Target, a CRISPR-associated protein of the VVA1548 family from Pseudomonadota: MTLWLVTRHAGALEWLARRGLQGGRIVPHLDPAWIQAGDRVVGTLPVQLVAAVCARGARYEHLSVMLPAELRGRELSADTLERHGARLEPYYAERIAAVRR

Starting binder, a 126-residue nanobody: QVQLVESGGGLVQAGGSLRLSCAVSGRTVSTYNMGWFRQAPGKEREFVAGIFRRADYTYVADSAKGRFTISRDNAKNSVYLQMDSLKPEDTALYYCAAGRRVRFVPMTSAEFYEYWGQGTQVTVSS

Folding the sequences together gives this model.
Amino acid sequence: MTLWLVTRHAGALEWLARRGLQGGRIVPHLDPAWIQAGDRVVGTLPVQLVAAVCARGARYEHLSVMLPAELRGRELSADTLERHGARLEPYYAERIAAVRR
Amino acid sequence: QVQLVESGGGLVQAGGSLRLSCAVSGRTVSTYNMGWFRQAPGKEREFVAGIFRRADYTYVADSAKGRFTISRDNAKNSVYLQMDSLKPEDTALYYCAAGRRVRFVPMTSAEFYEYWGQGTQVTVSS
Repeated sequence: MTLWLVTRHAGALEWLARRGLQGGRIVPHLDPAWIQAGDRVVGTLPVQLVAAVCARGARYEHLSVMLPAELRGRELSADTLERHGARLEPYYAERIAAVRR
Repeated sequence: QVQLVESGGGLVQAGGSLRLSCAVSGRTVSTYNMGWFRQAPGKEREFVAGIFRRADYTYVADSAKGRFTISRDNAKNSVYLQMDSLKPEDTALYYCAAGRRVRFVPMTSAEFYEYWGQGTQVTVSS
């Protein structure tokens, strides 16, 4: 069981550490081939990668935060993330097959 | 067509234990991500615990972490909530919920779930 912290941002890593999520494998982006059943994945993945994580039997938790427009796209400190309500939320996604019959 | 029936509620003293059951009919339980929610009088429904459909991974709300455990039994087509070290603030109507489709909400949100049971009452006395 591996903990994957998928981010390159120091503020996000510090925020996660404050919540007891330190150690594990820190990667800037996830290759779904790395994921095994029982793994825990934390990040801000696009929905297709969330679906790949879930299909491999791993748990996904999204780092959710409410950002005002002036802060979007910026690297934020852990304090700023906390002030804007950063939290971990479990999400599930599944790719829907394009062919039916 | 899909029905969820909760059972196992009751009156229990603080520090005690209860096991809630959720029997699923109409589909196999492994079709769904399953969740337990609760609603105390005058409060909004809140998430308690969930179990992922493709694995036995669980997620438990902070208020119940270490005290409550969710599990699935595919042979009995049921989901369970084991509640230990019960406190008076756990008093609520407990609901079982099922969902399987992608939604733009987390699994801790009631909006994720498509099907709901009628609930079973848990009352914890001092």

The site on the target comprises the strand Glu89 to Ala93, further strand residues Arg40 and Arg59 to Glu61, loop residues Gly57, Ala58, Glu94 and Ile96, and helix residues Val47 and Cys54. Numbering is sequential along each chain and follows no antibody scheme.

All structures are computed, and each outcome comes from comparing predicted interfaces, with nothing measured. Every candidate is made from and compared with the template, the best design so far. The first template is the starting binder, which has no reliable placement on the target.

## Candidate 1: Asn33His

The likely effect of Asn33His in CDR1 is that predicted binding gets weaker. An amide gives way to a larger imidazole ring, but neither version docks reliably, so no contacts explain the difference. The template stays.

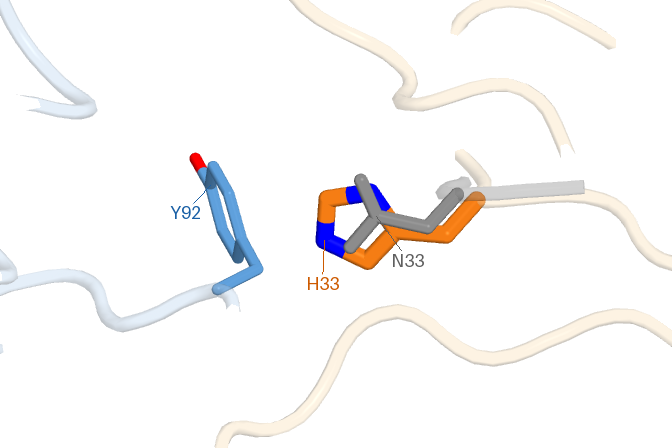
Asn33His beside target Tyr92, with the old side chain in gray, the new one in orange and the target residue in blue. Dashes in these pictures mark polar contacts in a single prediction; only those that persist from model to model count as bonds in the text.

## Candidate 2: Thr108Ile

With Thr108Ile in CDR3, the binder's modelled hold on the target is looser. The side chain loses its hydroxyl and becomes more hydrophobic. The complex remains too uncertain to suggest a cause, and threonine stays.

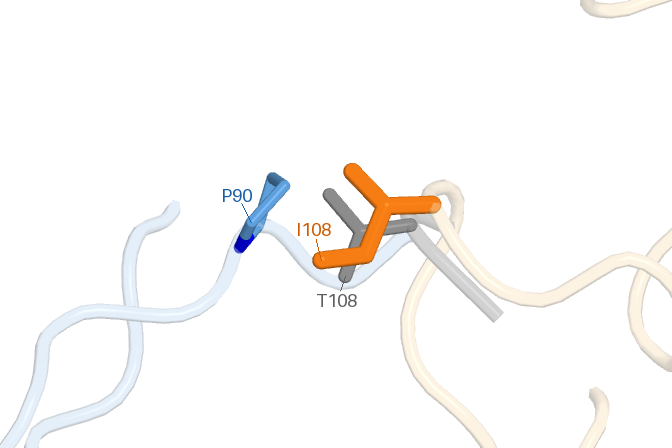
Thr108Ile beside target Pro90.

## Candidate 3: Phe104Ile

When it comes to Phe104Ile in CDR3, predicted binding gets worse. A flat aromatic ring becomes a smaller, branched group, again without a dependable interface to interpret. Phenylalanine is retained.

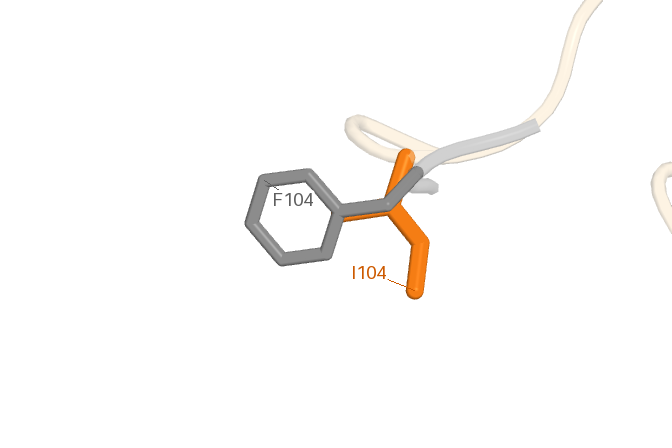
Phe104Ile, with no target residue near enough to draw.

## Candidate 4: Val105Gly and Pro106Ile

With Val105Gly and Pro106Ile in CDR3, the binder is predicted to bind better. It now takes a defined position: its Gly105 forms a backbone-to-backbone hydrogen bond with target Tyr92, and its Ile106 rests against target Tyr91.

Proline restricts the backbone and glycine frees it, so the pair may let CDR3 lie along the target strand. Their separate contributions are unknown. Both enter the template.

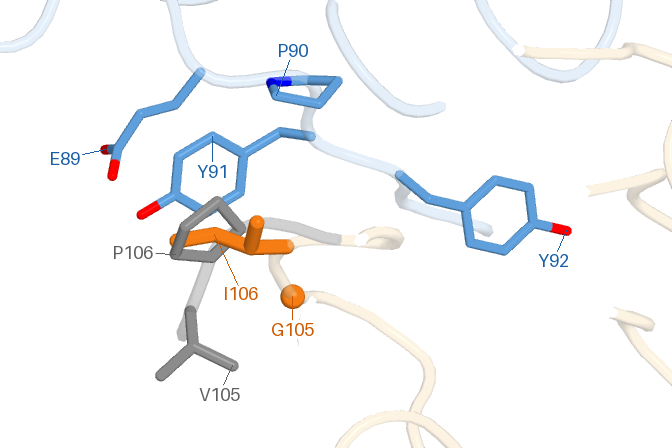
Val105Gly and Pro106Ile along target Glu89, Pro90, Tyr91 and Tyr92.

## Candidate 5: Arg103Ile

There is reason to expect that Arg103Ile in CDR3 makes binding stronger. The arginine lies against target Glu94 and Ile96, forming both a salt bridge and a backbone hydrogen bond with Glu94. Isoleucine keeps all of this except the salt bridge. Elsewhere, binder framework residue Lys65 comes near the like charge of target Arg40.

Neither electrostatic change looks helpful, so the gain may come from a compact hydrophobic side chain suiting the surface by target Ile96. The mutation is carried forward.

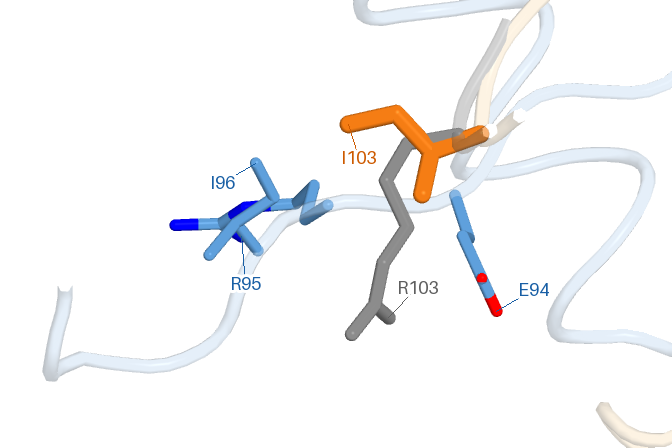
Arg103Ile near target Glu94, Arg95 and Ile96.

## Candidate 6: Phe52Met

Introducing Phe52Met into CDR2 increases the computed affinity. Both side chains touch target Tyr92. Meanwhile, binder Ile103 stops packing against target Glu94, and binder Met107 against target Tyr91. Flexible methionine may fit beside Tyr92 more easily than a rigid ring, though the contacts alone do not explain the gain. Met52 joins the template.

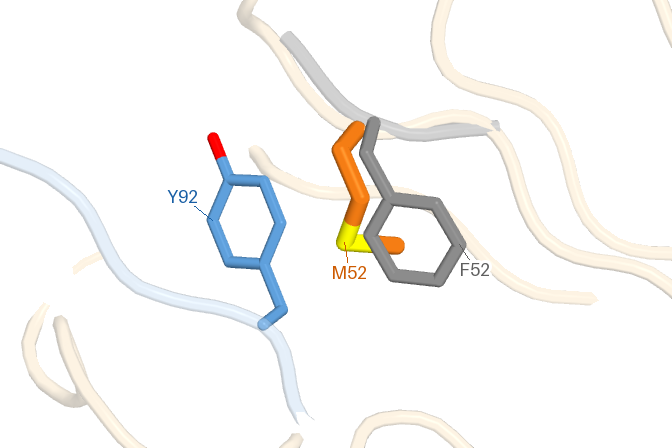
Phe52Met next to target Tyr92.

## Candidate 7: Phe104Lys and Gly105Ile

The likely effect of Phe104Lys with Gly105Ile is that predicted binding gets much weaker. In the template's CDR3, Phe104 nestles among target Val47, Tyr91 and Ala93, while Gly105 bonds to the backbone of target Tyr92. The candidate no longer docks reliably.

Lysine would bring a charge to a hydrophobic patch, and isoleucine could crowd the paired backbones. Either might be responsible, and neither is kept.

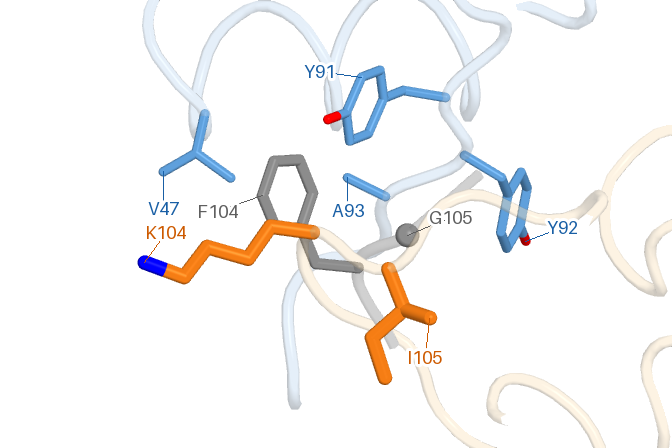
Phe104Lys and Gly105Ile with target Val47, Tyr91, Tyr92 and Ala93.

## Candidate 8: Arg27Ser and Thr108Trp

The mutations are Arg27Ser in CDR1 and Thr108Trp in CDR3, and the modelled hold is far looser. Binder position 27 has no lasting target contact in either form. Thr108 touches target Pro90, and tryptophan also reaches target Glu89. However, binder Ile106 loses its own contact with Glu89, and binder Tyr59 its hydrogen bond to target Glu61.

The bulky indole may displace its neighbours, although its effect is not isolated. The template stands.

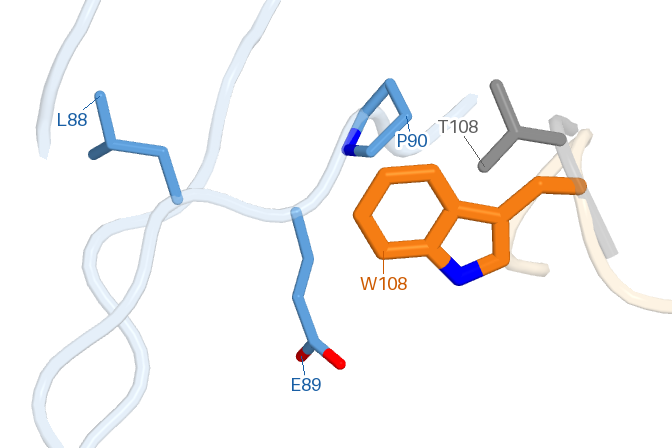
Thr108Trp beside target Leu88, Glu89 and Pro90.

## Candidate 9: Tyr59His

As for Tyr59His in CDR2, predicted binding stays about where it is. Both rings lie against target Arg59 and Pro90, but histidine lacks tyrosine's hydrogen bond to target Glu61. This suggests that the packing matters more than that bond. The template keeps tyrosine.

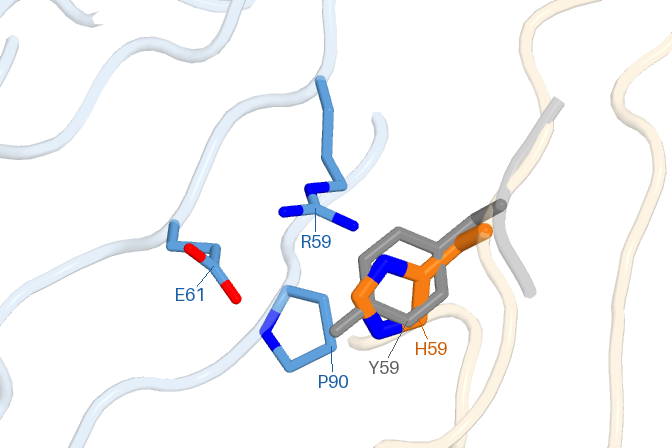
Tyr59His with target Arg59, Glu61 and Pro90.

## Candidate 10: Phe104Tyr and Phe112Tyr

With Phe104Tyr and Phe112Tyr in CDR3, the binder is predicted to bind far worse. Beforehand, its Phe104 contacts target Val47, Tyr91 and Ala93, and its Phe112 contacts target Tyr92. Afterwards, it has no trustworthy placement.

Each ring gains only a hydroxyl, so at least one of these spots may lack the room or the hydrogen-bond partner that this group needs. Both phenylalanines stay.

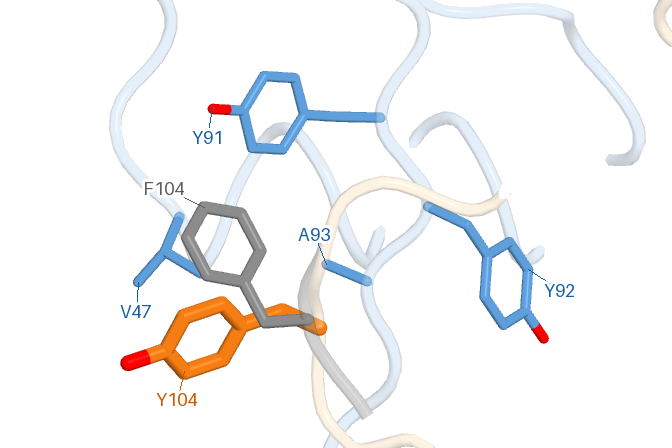
Phe104Tyr among target Val47, Tyr91, Tyr92 and Ala93.

## Candidate 11: Tyr57Phe

There is reason to expect that Tyr57Phe in CDR2 makes binding neither stronger nor weaker. Either ring covers target Gly57, Ala58, Arg59 and Tyr92, so the hydroxyl appears to add little. The template is unchanged.

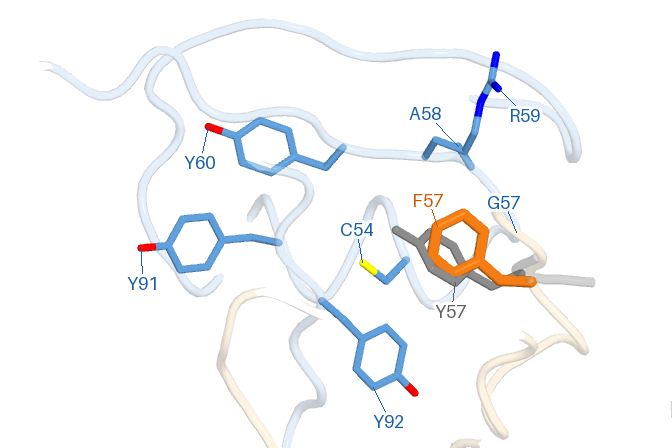
Tyr57Phe with target residues including Gly57, Ala58, Arg59 and Tyr92.

## Candidate 12: Asn33His and Tyr57Val

Introducing Asn33His into CDR1 and Tyr57Val into CDR2 increases the predicted affinity. Binder Asn33 only grazes target Tyr92 and Glu94, whereas histidine settles against Tyr92. Valine keeps the contacts with target Gly57, Ala58 and Arg59 but leaves Tyr92. Binder Met52 now reaches target Cys54, while binder Tyr59 loses its bond to target Glu61, and binder Met107 its packing with target Pro90.

The smaller valine may make room for histidine around Tyr92. Asn33His alone is unfavorable in the starting binder, so either its effect depends on context or valine supplies the gain. Both mutations are carried forward.

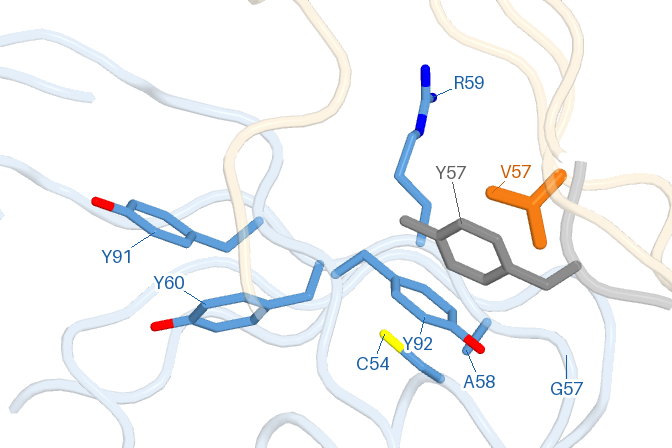
Tyr57Val with target residues including Cys54, Gly57, Ala58, Arg59 and Tyr92.

## Candidate 13: Met107Val

The likely effect of Met107Val in CDR3 is weaker computed binding. Both residues bond to the backbone of target Pro90 and touch target Tyr92. Elsewhere, binder Val57 replaces Met52 against target Cys54, and binder Arg54 gains packing and a salt bridge with target Glu94.

Short, branched valine may fill the space beside Tyr92 less well, though the contacts give no clear cause. Methionine stays.

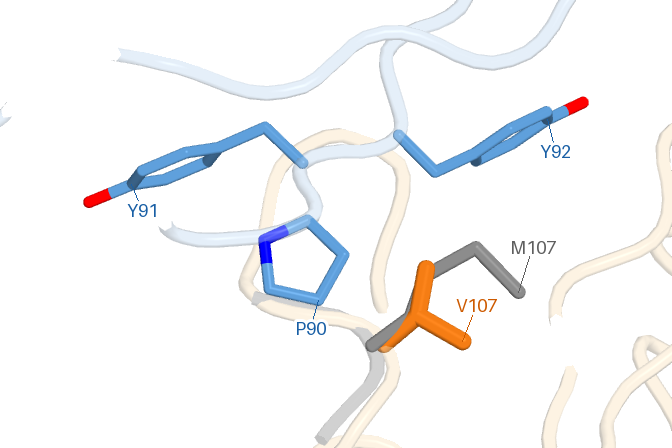
Met107Val beside target Pro90, Tyr91 and Tyr92.

## Candidate 14: Ile106Phe

With Ile106Phe in CDR3, the modelled hold on the target is much looser. Both side chains meet target Glu89 and Tyr91, and binder Met107 even gains contact with Tyr91, so the contacts do not account for the drop. Isoleucine's smaller, branched shape may better suit this strand-like stretch, and it remains in the template.

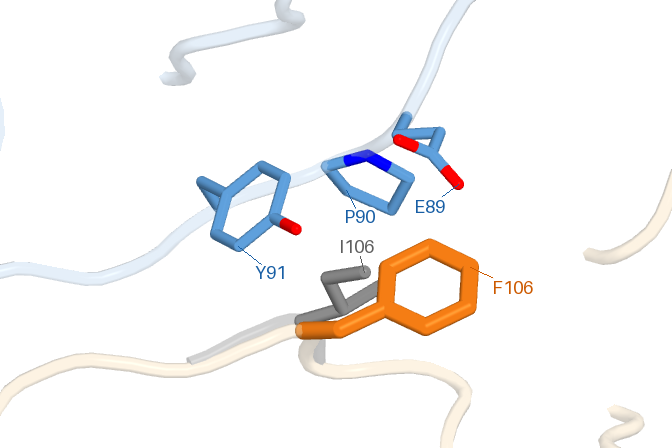
Ile106Phe against target Glu89, Pro90 and Tyr91.

## Candidate 15: Thr31Asp and Met107Val

When it comes to Thr31Asp in CDR1 with Met107Val in CDR3, predicted binding gets worse. Binder position 31 makes no consistent target contact before or after, and valine preserves the interactions with target Pro90 and Tyr92. Binder Val57 again takes over target Cys54 from Met52, binder Arg54 touches target Glu94, and binder Tyr59 bonds to the backbone of target Tyr91.

The result resembles Met107Val alone, with no sign that aspartate compensates. Neither mutation is kept.

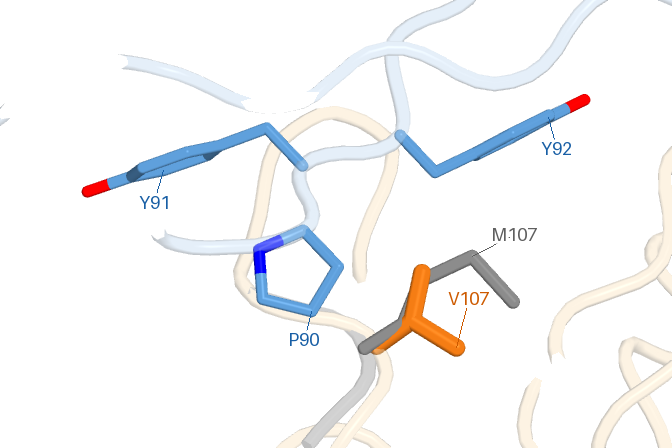
Met107Val near target Pro90, Tyr91 and Tyr92.

## Candidate 16: Tyr59Phe

With Tyr59Phe in CDR2, the binder is expected to bind about the same. Phenylalanine keeps the packing against target Arg59 and Pro90 but loses this template's hydrogen bond to the backbone of target Tyr60. As with histidine, a ring seems sufficient. Tyrosine stays.

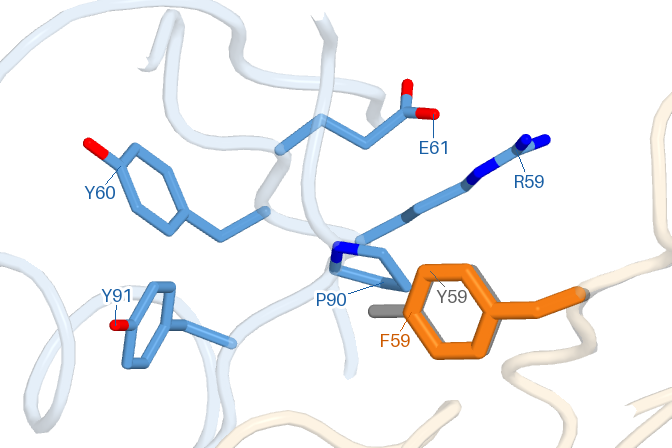
Tyr59Phe with target Arg59, Tyr60, Glu61, Pro90 and Tyr91.

## Candidate 17: Phe104Leu and Met107Val

There is reason to expect that Phe104Leu with Met107Val, both in CDR3, makes binding weaker. Leucine still reaches target Val47 and Ala93 but misses Tyr91, while valine retains methionine's partners. Binder Met52 leaves target Cys54, binder Arg54 meets target Glu94, and binder Tyr59 bonds to the backbone of target Tyr91.

Since Met107Val is unfavorable by itself, the cost of losing the ring is uncertain. The template stands.

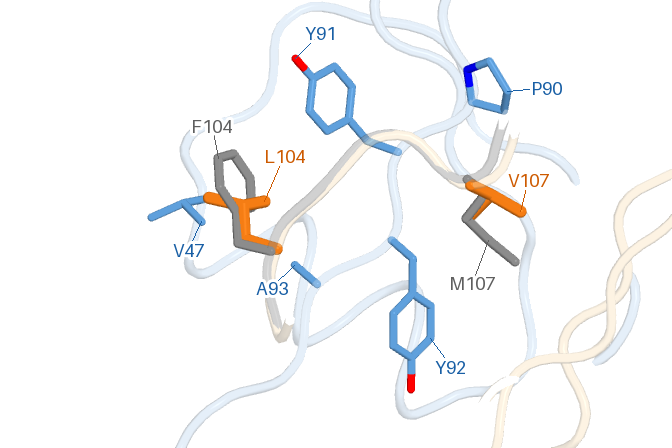
Phe104Leu and Met107Val with target Val47 and Pro90 to Ala93.

## Candidate 18: His33Leu

Introducing His33Leu into CDR1 sharply decreases the predicted affinity. Histidine rests against target Tyr92, whereas with leucine the binder has no reliable position. Hydrophobic bulk appears insufficient here, and histidine's flat shape or polarity may matter. It is retained.

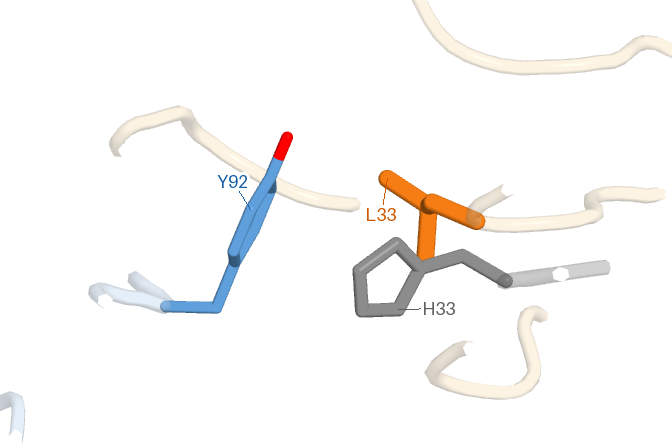
His33Leu beside target Tyr92.

## Candidate 19: Tyr59Thr and Met107Val

The likely effect of Tyr59Thr in CDR2 with Met107Val in CDR3 is that modelled binding gets weaker. Threonine still touches target Pro90 but gives up target Arg59 and the bond to the backbone of target Tyr60. Valine keeps methionine's interactions and adds packing against Pro90. Binder Arg54 and Ile103 gain packing with target Glu94, while binder Met52 loses target Cys54.

The missing ring may contribute, but Met107Val could explain the result alone. Neither mutation is adopted.

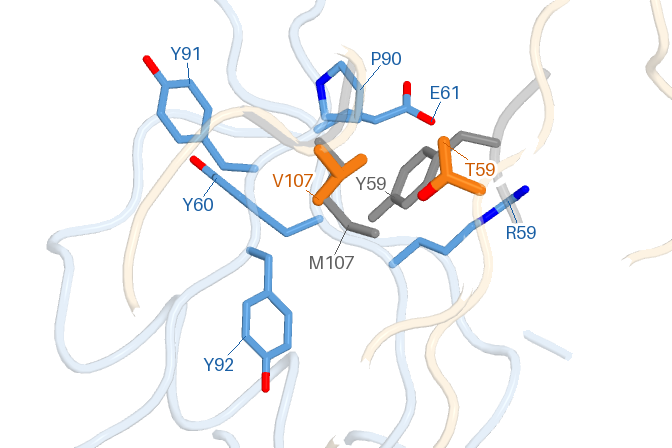
Tyr59Thr and Met107Val with target Arg59 to Glu61 and Pro90 to Tyr92.

## The final design

The overall best is candidate 12: QVQLVESGGGLVQAGGSLRLSCAVSGRTVSTYHMGWFRQAPGKEREFVAGIMRRADVTYVADSAKGRFTISRDNAKNSVYLQMDSLKPEDTALYYCAAGRRVIFGIMTSAEFYEYWGQGTQVTVSS

It carries Asn33His, Phe52Met, Tyr57Val, Arg103Ile, Val105Gly and Pro106Ile. Its predicted binding is far better than the starting binder's, and its interface is modelled with moderate confidence.

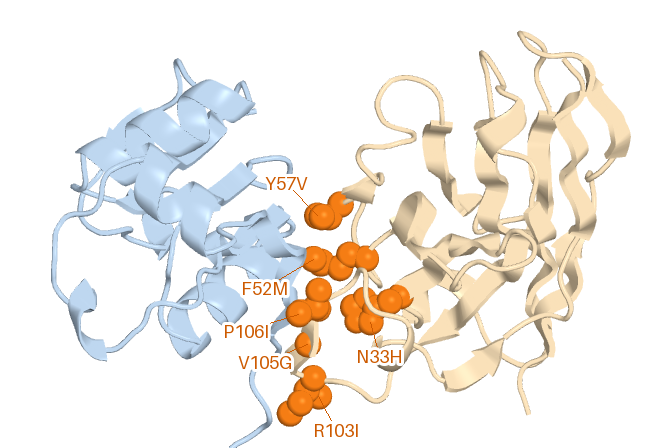
The whole final complex, with the target in pale blue, the binder in pale orange and side chains that differ from the start as orange spheres.

## What the predictions favor

The predictions favor a CDR3 that runs along the target strand, with binder Ile103, Gly105 and Met107 making backbone hydrogen bonds to target Glu94, Tyr92 and Pro90, respectively. Along this stretch of the binder, they prefer isoleucine to arginine at 103, phenylalanine at 104 for the target's Val47, Tyr91 and Ala93 patch, the glycine and isoleucine pair at 105 and 106, and methionine to valine at 107.

Target Tyr92 is the hub for side chains, surrounded by binder His33, Met52, Met107 and Phe112, a mix of flat rings and flexible nonpolar chains. In CDR2, a small hydrophobic residue at 57 works alongside His33. Binder position 59 accepts tyrosine, phenylalanine or histidine against target Arg59 and Pro90, and its hydrogen bond appears dispensable.

The clearest single mutations to avoid are His33Leu and Ile106Phe, followed by Met107Val. Large predicted losses also accompany charge at 104 with bulk at 105, hydroxyls at both 104 and 112, and tryptophan at 108 with Arg27Ser, though none of these can be assigned to one mutation. Overall, the predictions favor backbone pairing and well-fitted, mostly nonpolar side chains over extra bulk or salt bridges.